Side-chain swaps in an antibody against a Turicibacter helix-turn-helix protein

The target, a DNA-binding helix-turn-helix protein from Turicibacter (possibly one domain of it): MNGIGSKIRVERNKHGWTQVELANKMNLSKQTINNWEHGRRIPDIQTLKELSNLFNVSLEYLVGESSPAVPENHLVNTVNKIKDTFGDDAVVLFKDISDFDEEDFEKLKTLVELVKNQKK

The starting antibody Fv: VH: EVQLVESGGGLVQPGGSLRLSCAASGFTISSGRMHWVRQAPGKGLEWVARIDPRKGETRYADSVKGRFTISADTSKNTAYLQMNSLRAEDTAVYYCAREKLLEGVLVGHLEYWGQGTLVTVSS VL: DIQMTQSPSSLSASVGDRVTITCRASQDLDDDDDNDVAWYQQKPGKAPKLLIYWTINLQSGVPSRFSGSGSGTDFTLTISSLQPEDFATYYCQQSNKNPSTFGQGTKVEIK

A model of the two together, with the target as the first chain:
């Protein structure tokens, strides 16, 4: 992958967002996103940090040749998003899970897969 | 590594039919989109058709719509182009091609191409 | 349909020259977030080879003397220092907006 612009486009498409939708999430114009993706402009470092958090990828991935690996802050961002979405219920759930032994955790993984695969 | 091999070209009379095959190796054709592109002798490239096997979606150029059918057999890892009601202007080298993927995202541009197979429509 | 018009249709240049090929789309491609331009090189008797994808991105294994640029309706392929192996015909393509379309080609001859 040759540049920051193509990584922004890849991550935007993985989230199913239009350039307008990404621009709105960033409080920027569609033209700004388009300029990034076509390599006419490069986002500044603060903007790249915002993008990395929004896409849930590492800053190193956005600026370098690394894979979109799960970075150490990716877990923290995921946890924070869950907390922001579900509030105190998420905190209680995380505390309960922290007490699980291996058998309990395997049961939890099975239930999560069942929910993901069920139609509602 | 990645290979695409076209076959089934040949001489056919106007109004006839021909089926082209594109055998793929080094990847699974259901992982992305497959295309056919043709080139008449001494002429430029003309996009013909594509298939997305995951969604069952097909698209065709206006010049072939209603006469050509693109399909895929994932069990044989092979794409096909069924050409009916052939005309002299269908004479071309036919290439199959695989669309580029970037981390699972379809790029829309053709990364791997076969060698081509010649179709000649002549009385 | 979106028509892609290349210019020039042919050119002749010396080794080391900077070569510029343009491609004009009949519609503004920025209107569709995912519609972009690719560039292909084709040598006689061979299949096309992808050089540039998503307007500016260099395909793996392609020399860095090749570059792409453009937006809207106007797109450019540049060869910064022409080499003998660059004798070929070059095609632009607008991506997968139905139907996908190629430019008519630009033949580059080395003096």
């Amino acid at each position: 992958m040759n540049g920051i612009g193509s990584k922004i486009r890849v991550e935007r498409n993985k989230h199913g967002w239009t350039q307008v939708e990404l621009a709105n999430k960033m409080n920027l114009s569609k033209q700004t996103i388009n300029n990034w993706e076509h390599g006419r402009r490069i986002p500044d470092i603060q903007t790249l940090k915002e993008l990395s958090n929004l896409f849930n990828v590492s800053l190193e991935y956005l600026v370098g040749e690394s894979s979109p690996a799960v970075p150490e802050n990716h877990l923290v961002n995921t946890v924070n998003k869950i907390k922001d979405t579900f509030g105190d219920d998420a905190v209680v759930l995380f505390k309960d899970i922290s007490d699980f032994d291996e058998e309990d955790f395997e049961k939890l993984k099975t239930l999560v897969e069942l929910v993901k695969n069920q139609k509602k | 590594e990645v290979q695409l091999v076209e076959s089934g070209g040949g001489l056919v009379q106007p109004g006839g039919s021909l089926r082209l095959s594109c055998a793929a190796s080094g990847f699974t054709i259901s992982s992305g989109r497959m295309h056919w592109v043709r080139q008449a002798p001494g002429k430029g490239l003309e996009w013909v058709a594509r298939i997305d096997p995951r969604k069952g979606e097909t698209r065709y150029a206006d010049s072939v719509k209603g006469r050509f059918t693109i399909s895929a057999d994932t069990s044989k890892n092979t794409a096909y182009l069924q050409m009916n009601s052939l005309r002299a202007e269908d004479t071309a080298v036919y290439y199959c091609a695989r669309e580029k993927l970037l981390e699972g995202v379809l790029v829309g541009h053709l990364e791997y191409w076969g060698q081509g197979t010649l179709v000649t429509v002549s009385s | 349909d979106i028509q892609m018009t290349q210019s020039p249709s042919s050119l002749s240049a010396s080794v080391g020259d900077r070569v510029t090929i343009t491609c004009r789309a009949s519609q503004d491609l920025d209107d569709d977030d995912d519609n972009d331009v690719a560039w292909y090189q084709q040598k006689p008797g061979k299949a096309p080879k992808l050089l540039i994808y998503w307007t500016i991105n260099l395909q793996s294994g392609v020399p860095s003397r090749f570059s792409g640029s453009g937006s809207g309706t106007d797109f450019t392929l540049t060869i910064s220092s022409l080499q003998p192996e660059d004798f070929a015909t070059y095609y632009c393509q607008q991506s997968n907006k139905n139907p996908s379309t190629f430019g008519q080609g630009t033949k580059v001859e080395i003096k």

The site centres on a target helix bearing Ser6, Arg9, Val10, Arg12 and Lys14, with Gln19, Lys30, His38 and Tyr61 around it. Antibody residues are always marked heavy or light, and all others are the target's. Numbering runs sequentially along each chain. Every structure and every change in binding here is computed, not measured. The starting Fv serves as the current lead until a variant displaces it.

Problem. What does phenylalanine in place of light Trp54, in CDR-L2, do?

Solution. Predicted affinity decreases. The tryptophan lies against Ser6, Arg9 and Val10, and the variant has no reliable pose. The smaller ring probably covers this stretch of helix less well.

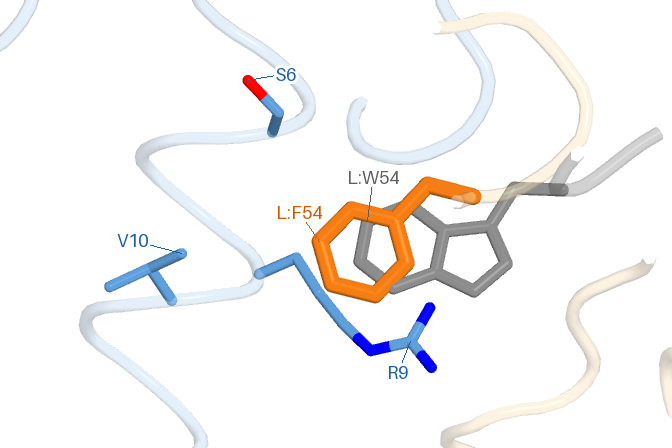
Phenylalanine in place of light Trp54 near Ser6, Arg9 and Val10, with the old side chain gray, the new one orange and target residues blue. Each close-up shows one of several predicted models, with close polar atoms joined by dashes; the description keeps to bonds found in a majority of the models.

Problem. How about glycine in place of light Asp33, in CDR-L1, with tyrosine in place of light Trp54?

Solution. The pair is predicted to be severely damaging, and no convincing pose emerges. The aspartate forms salt bridges with Arg12 and Lys30 and hydrogen-bonds to the Gln19 backbone. Glycine has no side chain to offer, though losing the tryptophan may also contribute.

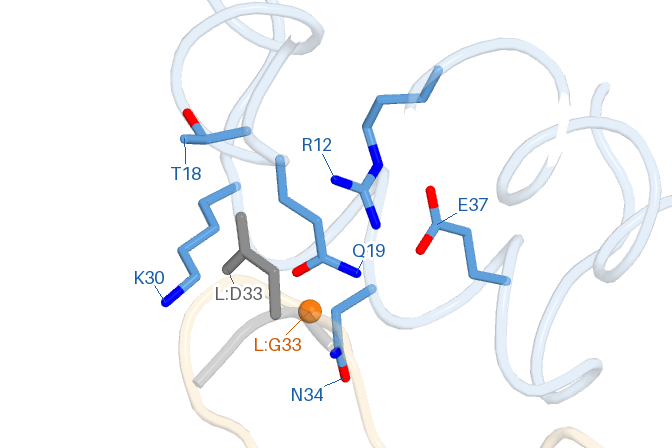
Glycine in place of light Asp33, with Arg12, Thr18, Gln19 and Lys30.

Problem. What follows from glutamate in place of light Asp30 and phenylalanine in place of light Asn57?

Solution. This is expected to hurt binding. The glutamate trades a backbone hydrogen bond with Lys30 for a salt bridge with Arg40. The ring rests on Asn2, Gly5 and Ser6, an area the asparagine only grazes. However, the pose moves and heavy Glu103 loses its salt bridge with Lys14, perhaps outweighing those gains.

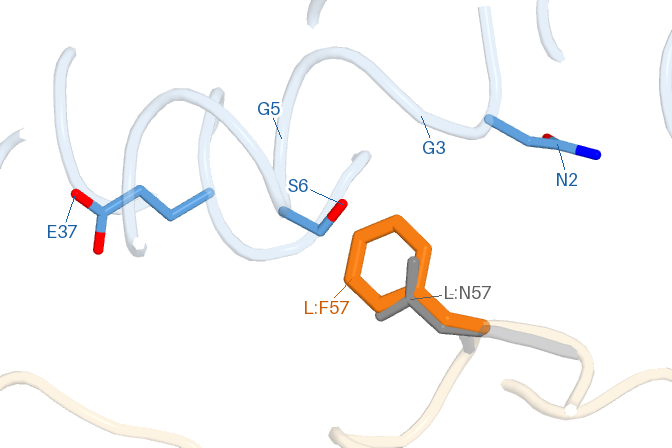
Phenylalanine in place of light Asn57 near Asn2, Gly5 and Ser6, with the old binder overlaid on the new pose.

Problem. What if aspartate goes in place of both light Tyr53, a framework residue, and light Asn57?

Solution. Predicted affinity decreases sharply, with no dependable pose. Both original residues only brush the target's N-terminal region, so lost contacts explain little. Added charge may suit this largely uncharged patch poorly.

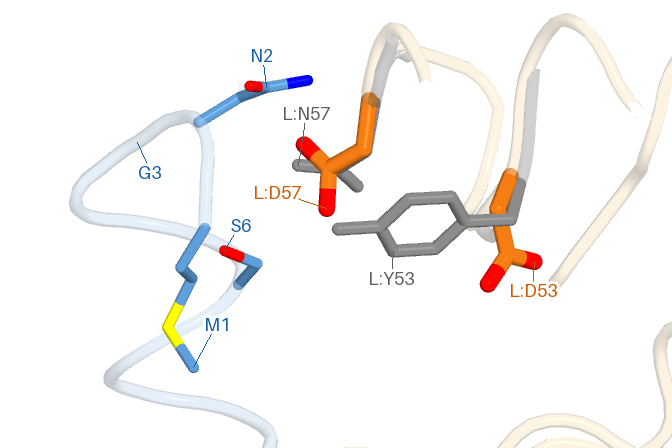
Aspartate in place of light Tyr53 and light Asn57, overlaid on the earlier pose near Met1, Asn2, Gly3 and Ser6.

Problem. How does valine in place of heavy Leu102, in CDR-H3, fare?

Solution. The swap is predicted to diminish binding. Both side chains touch Val10, but salt bridges disappear between heavy Glu103 and Lys14 and between light Asp33 and Lys30. Leucine's size and shape may help seat the surrounding interface.

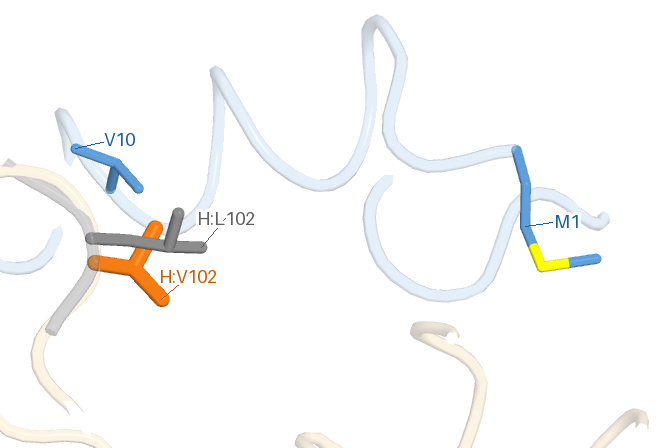
Valine in place of heavy Leu102, with Met1 and Val10.

Problem. What about arginine in place of heavy Val105, with aspartate in place of light Asn57?

Solution. The variant is expected to hurt binding badly and has no credible pose. The valine sits against Val10 and Asn13, where a long cation could crowd a helix already rich in positive charge. The aspartate may share the blame.

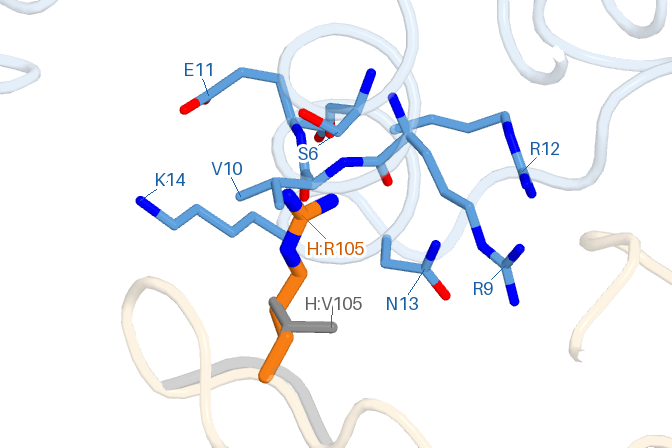
Arginine in place of heavy Val105, overlaid on the earlier pose near Arg9, Val10, Asn13 and Lys14.

Problem. What comes of tyrosine in place of light Asp34 and leucine in place of light Ile56?

Solution. Predicted affinity decreases, and the pose is uncertain. The aspartate has a backbone hydrogen bond with Arg9 and a salt bridge with Arg12, while the isoleucine leans on His38. Lost charge pairing is a plausible cause, but neither swap is isolated.

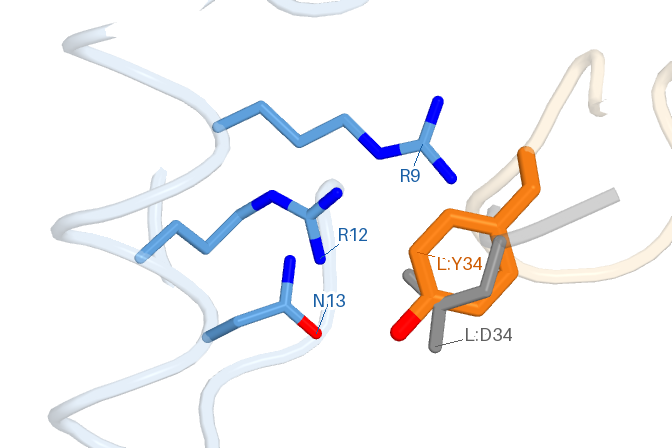
Tyrosine in place of light Asp34, overlaid on the earlier pose near Arg9, Arg12 and Asn13.

Problem. How do glutamine in place of heavy Glu103 and valine in place of light Ile56 perform?

Solution. They are predicted to boost binding, and both enter the current lead. The glutamate pairs with Lys14 but sits close to the like-charged Glu11. Glutamine gives up both interactions, stays against Tyr61 and Pro68, reaches Val10 and hydrogen-bonds to Tyr61. The valine keeps His38 and adds Asn2. Relieved repulsion may matter, although either swap could be responsible.

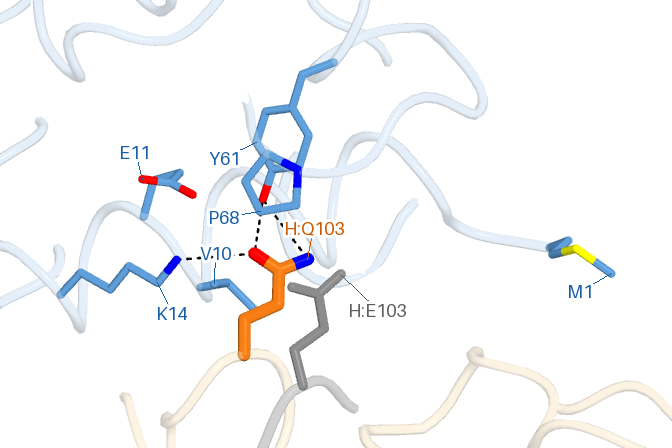
Glutamine in place of heavy Glu103, with Val10, Glu11, Lys14, Tyr61 and Pro68.

Problem. What happens with tyrosine in place of light Asp33 and isoleucine in place of light Asn57?

Solution. A steep decrease in affinity is predicted, without a trustworthy pose. The asparagine contributes little contact, whereas the aspartate holds Lys30 and the Gln19 backbone. A bulky neutral ring probably cannot stand in for it, though the isoleucine's effect is unknown.

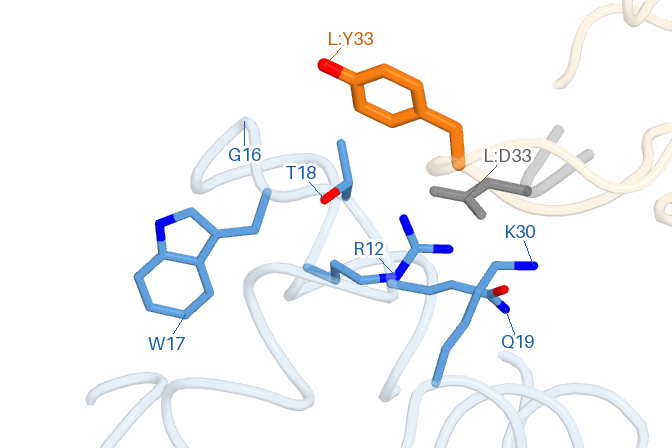
Tyrosine in place of light Asp33, with Arg12, Thr18, Gln19 and Lys30.

Problem. What is the effect of asparagine in place of heavy Leu102 and leucine in place of light Val56?

Solution. The combination is predicted to be damaging. Asparagine still meets Val10, but an amide is probably a poorer partner for that nonpolar side chain. The new leucine keeps His38 and loses Asn2. Fresh contacts with Lys14 from heavy Gln103 and heavy Val105 apparently do not compensate.

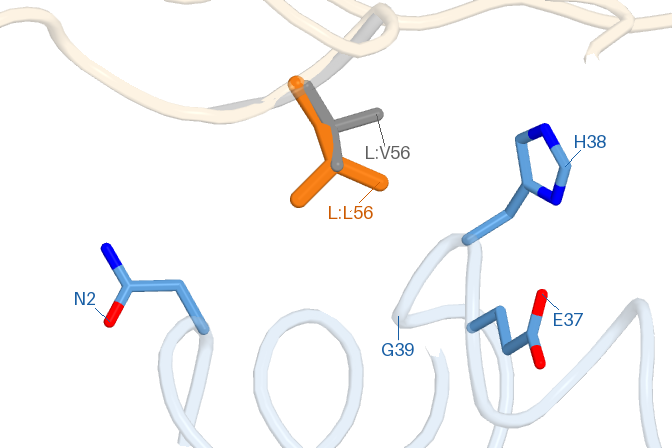
Leucine in place of light Val56 near Asn2 and His38, with the old binder overlaid on the new pose.

Problem. How about leucine in place of light Asp33 and glutamate in place of light Asp34?

Solution. Predicted affinity decreases. The glutamate lies against Arg9 and forms a salt bridge with Arg12, whereas the current lead's light Asp34 hardly reaches the target. But leucine makes no lasting contact, and forfeiting Gln19 and Lys30 seems to cost more.

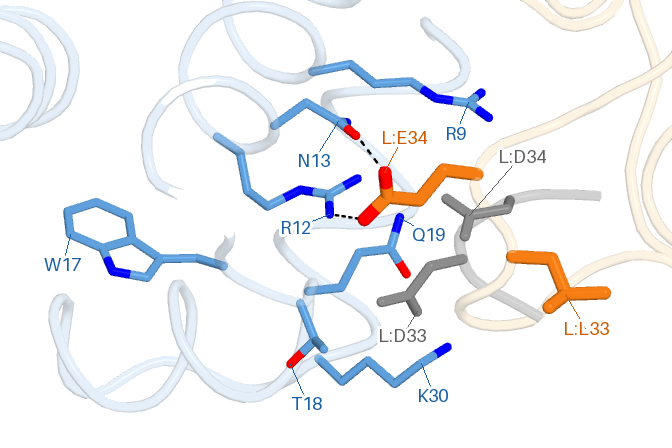
Leucine in place of light Asp33 and glutamate in place of light Asp34, with Arg9, Arg12, Gln19 and Lys30.

Problem. What does proline in place of heavy Leu106, in CDR-H3, do?

Solution. It is expected to help binding and joins the current lead. Neither residue touches the target consistently, although light Asp34 now settles against Arg9. Proline restricts the backbone and might steady the loop, but the contacts do not establish a cause.

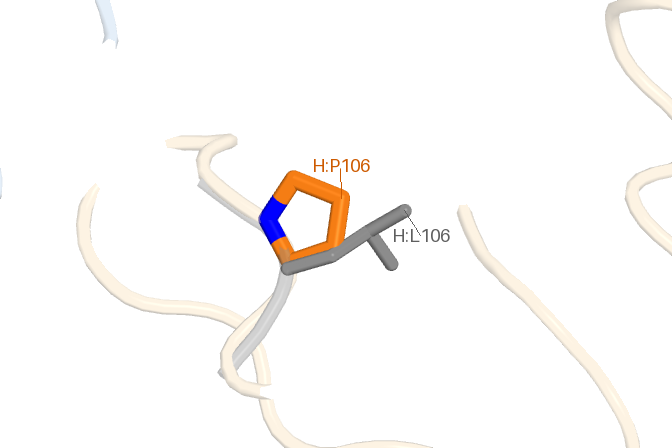
Proline in place of heavy Leu106, with no target residue near enough to draw.

Problem. What follows from asparagine in place of light Asp31 and tryptophan in place of light Asn57?

Solution. These swaps are predicted to diminish binding. Light position 31 stays clear of the target. The tryptophan spreads over Asn2, Gly3, Gly5, Ser6 and Glu37 through Gly39, and hydrogen-bonds to the Glu37 backbone. Yet the antibody shifts, breaking hydrogen bonds from light Asp30, light Asp33 and light Asp36, which may cancel the benefit.

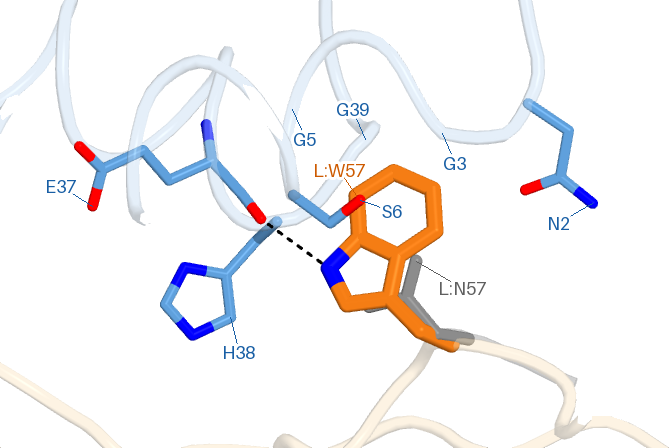
Tryptophan in place of light Asn57, with Asn2, Gly3, Gly5, Ser6, Glu37, His38 and Gly39.

Problem. What if serine in place of heavy Arg54, in CDR-H2, accompanies those same two swaps?

Solution. Against the current lead, predicted affinity decreases. Neither the arginine nor the serine engages the target. The tryptophan again covers the glycine-rich patch and bonds to the Glu37 backbone, but the pose changes, light Asp30 releases Lys30 and light Val56 leaves Asn2.

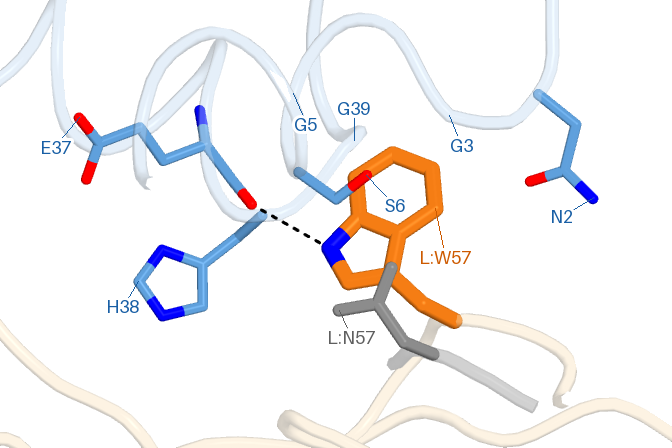
Tryptophan in place of light Asn57, with Gly3, Gly5, Ser6, Glu37 and Gly39.

Problem. How does valine in place of heavy Ile29, in CDR-H1, fare with tryptophan in place of light Asn57?

Solution. The pair is expected to hurt binding. Heavy position 29 makes no stable contact either way. The tryptophan finds Gly3, Gly5, Ser6 and the Glu37 backbone, at an apparent price: light Asp30 loses Lys30, light Asp36 loses His38 and light Trp54 loses Ser6.

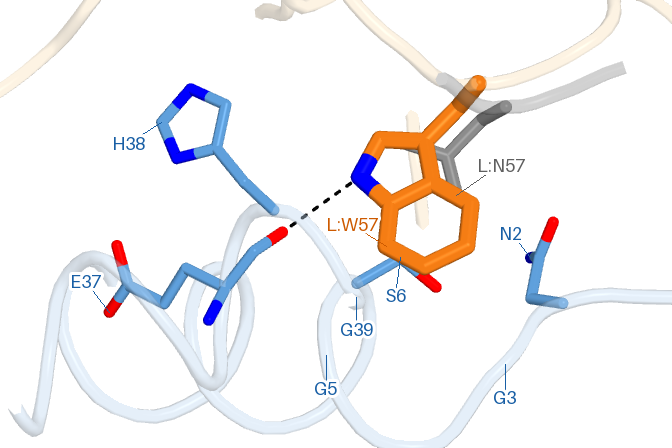
Tryptophan in place of light Asn57, with Gly3, Gly5, Ser6 and Glu37.

Problem. What about arginine in place of heavy Asp52, tryptophan in place of light Asn57 and glycine in place of light Ser95?

Solution. The combination is predicted to be advantageous, and all three swaps enter the current lead. The tryptophan covers Gly3, Gly5, Ser6, His38 and Gly39 and bonds to the Glu37 backbone. This time light Asp30 keeps Lys30, and only the contact of light Val56 with Asn2 goes. The other swapped positions, in CDR-H2 and CDR-L3, have no lasting target contact before or after. They may help accommodate the ring indirectly, but no swap can be credited alone.

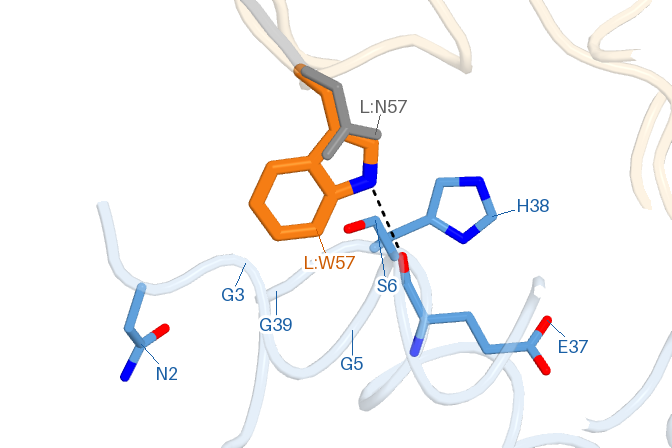
Tryptophan in place of light Asn57, with Gly3, Gly5, Ser6, Glu37, His38 and Gly39.

Problem. What does lysine in place of light Asp36, in CDR-L1, do?

Solution. Predicted affinity decreases drastically, and no reliable pose remains. The aspartate forms a salt bridge with Arg9 and a hydrogen bond with His38. Reversing its charge probably turns attraction to Arg9 into repulsion.

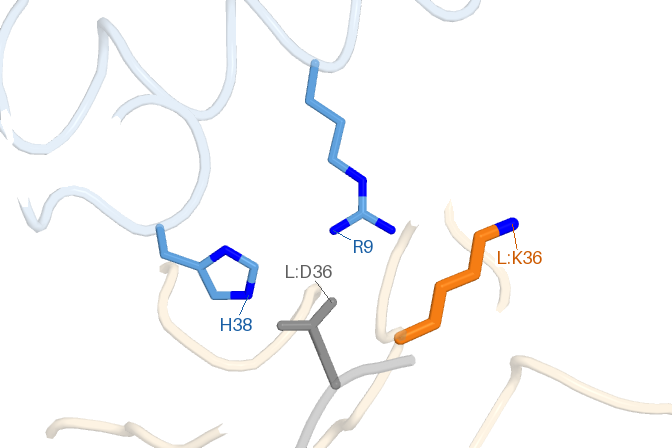
Lysine in place of light Asp36, with Arg9 and His38.

The best design overall carries heavy Arg52, Gln103 and Pro106, and light Val56, Trp57 and Gly95. It is predicted to bind far better than the start, with moderate confidence in the modelled interface.

Its sequence: VH: EVQLVESGGGLVQPGGSLRLSCAASGFTISSGRMHWVRQAPGKGLEWVARIRPRKGETRYADSVKGRFTISADTSKNTAYLQMNSLRAEDTAVYYCAREKLLQGVPVGHLEYWGQGTLVTVSS VL: DIQMTQSPSSLSASVGDRVTITCRASQDLDDDDDNDVAWYQQKPGKAPKLLIYWTVWLQSGVPSRFSGSGSGTDFTLTISSLQPEDFATYYCQQGNKNPSTFGQGTKVEIK

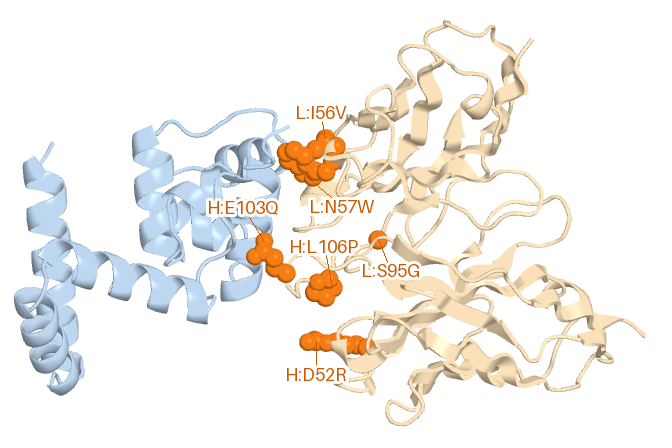
The whole final complex, with the target pale blue, the binder pale orange and side chains that differ from the start as orange spheres.

The predictions favor an acidic CDR-L1 facing Arg9, Arg12 and Lys30. The clearest case is light Asp36, supported by light Asp33 and light Asp34, whose replacements come only in combinations. They also favor a broad ring, light Trp54, against Ser6, Arg9 and Val10, and nonpolar heavy Leu102 and heavy Val105 along the same helix.

Two preferences emerge only alongside other swaps: a neutral amide at heavy 103, hydrogen-bonding to Lys14 and Tyr61, and a small branched side chain at light 56 beside His38. Tryptophan at light 57 is favored in just one setting, where the CDR-L1 hydrogen bonds survive. The predictions argue against positive charge at light 36, removing the acid at light 33, shrinking light Trp54 or heavy Leu102, and gaining new contacts at the expense of established polar ones.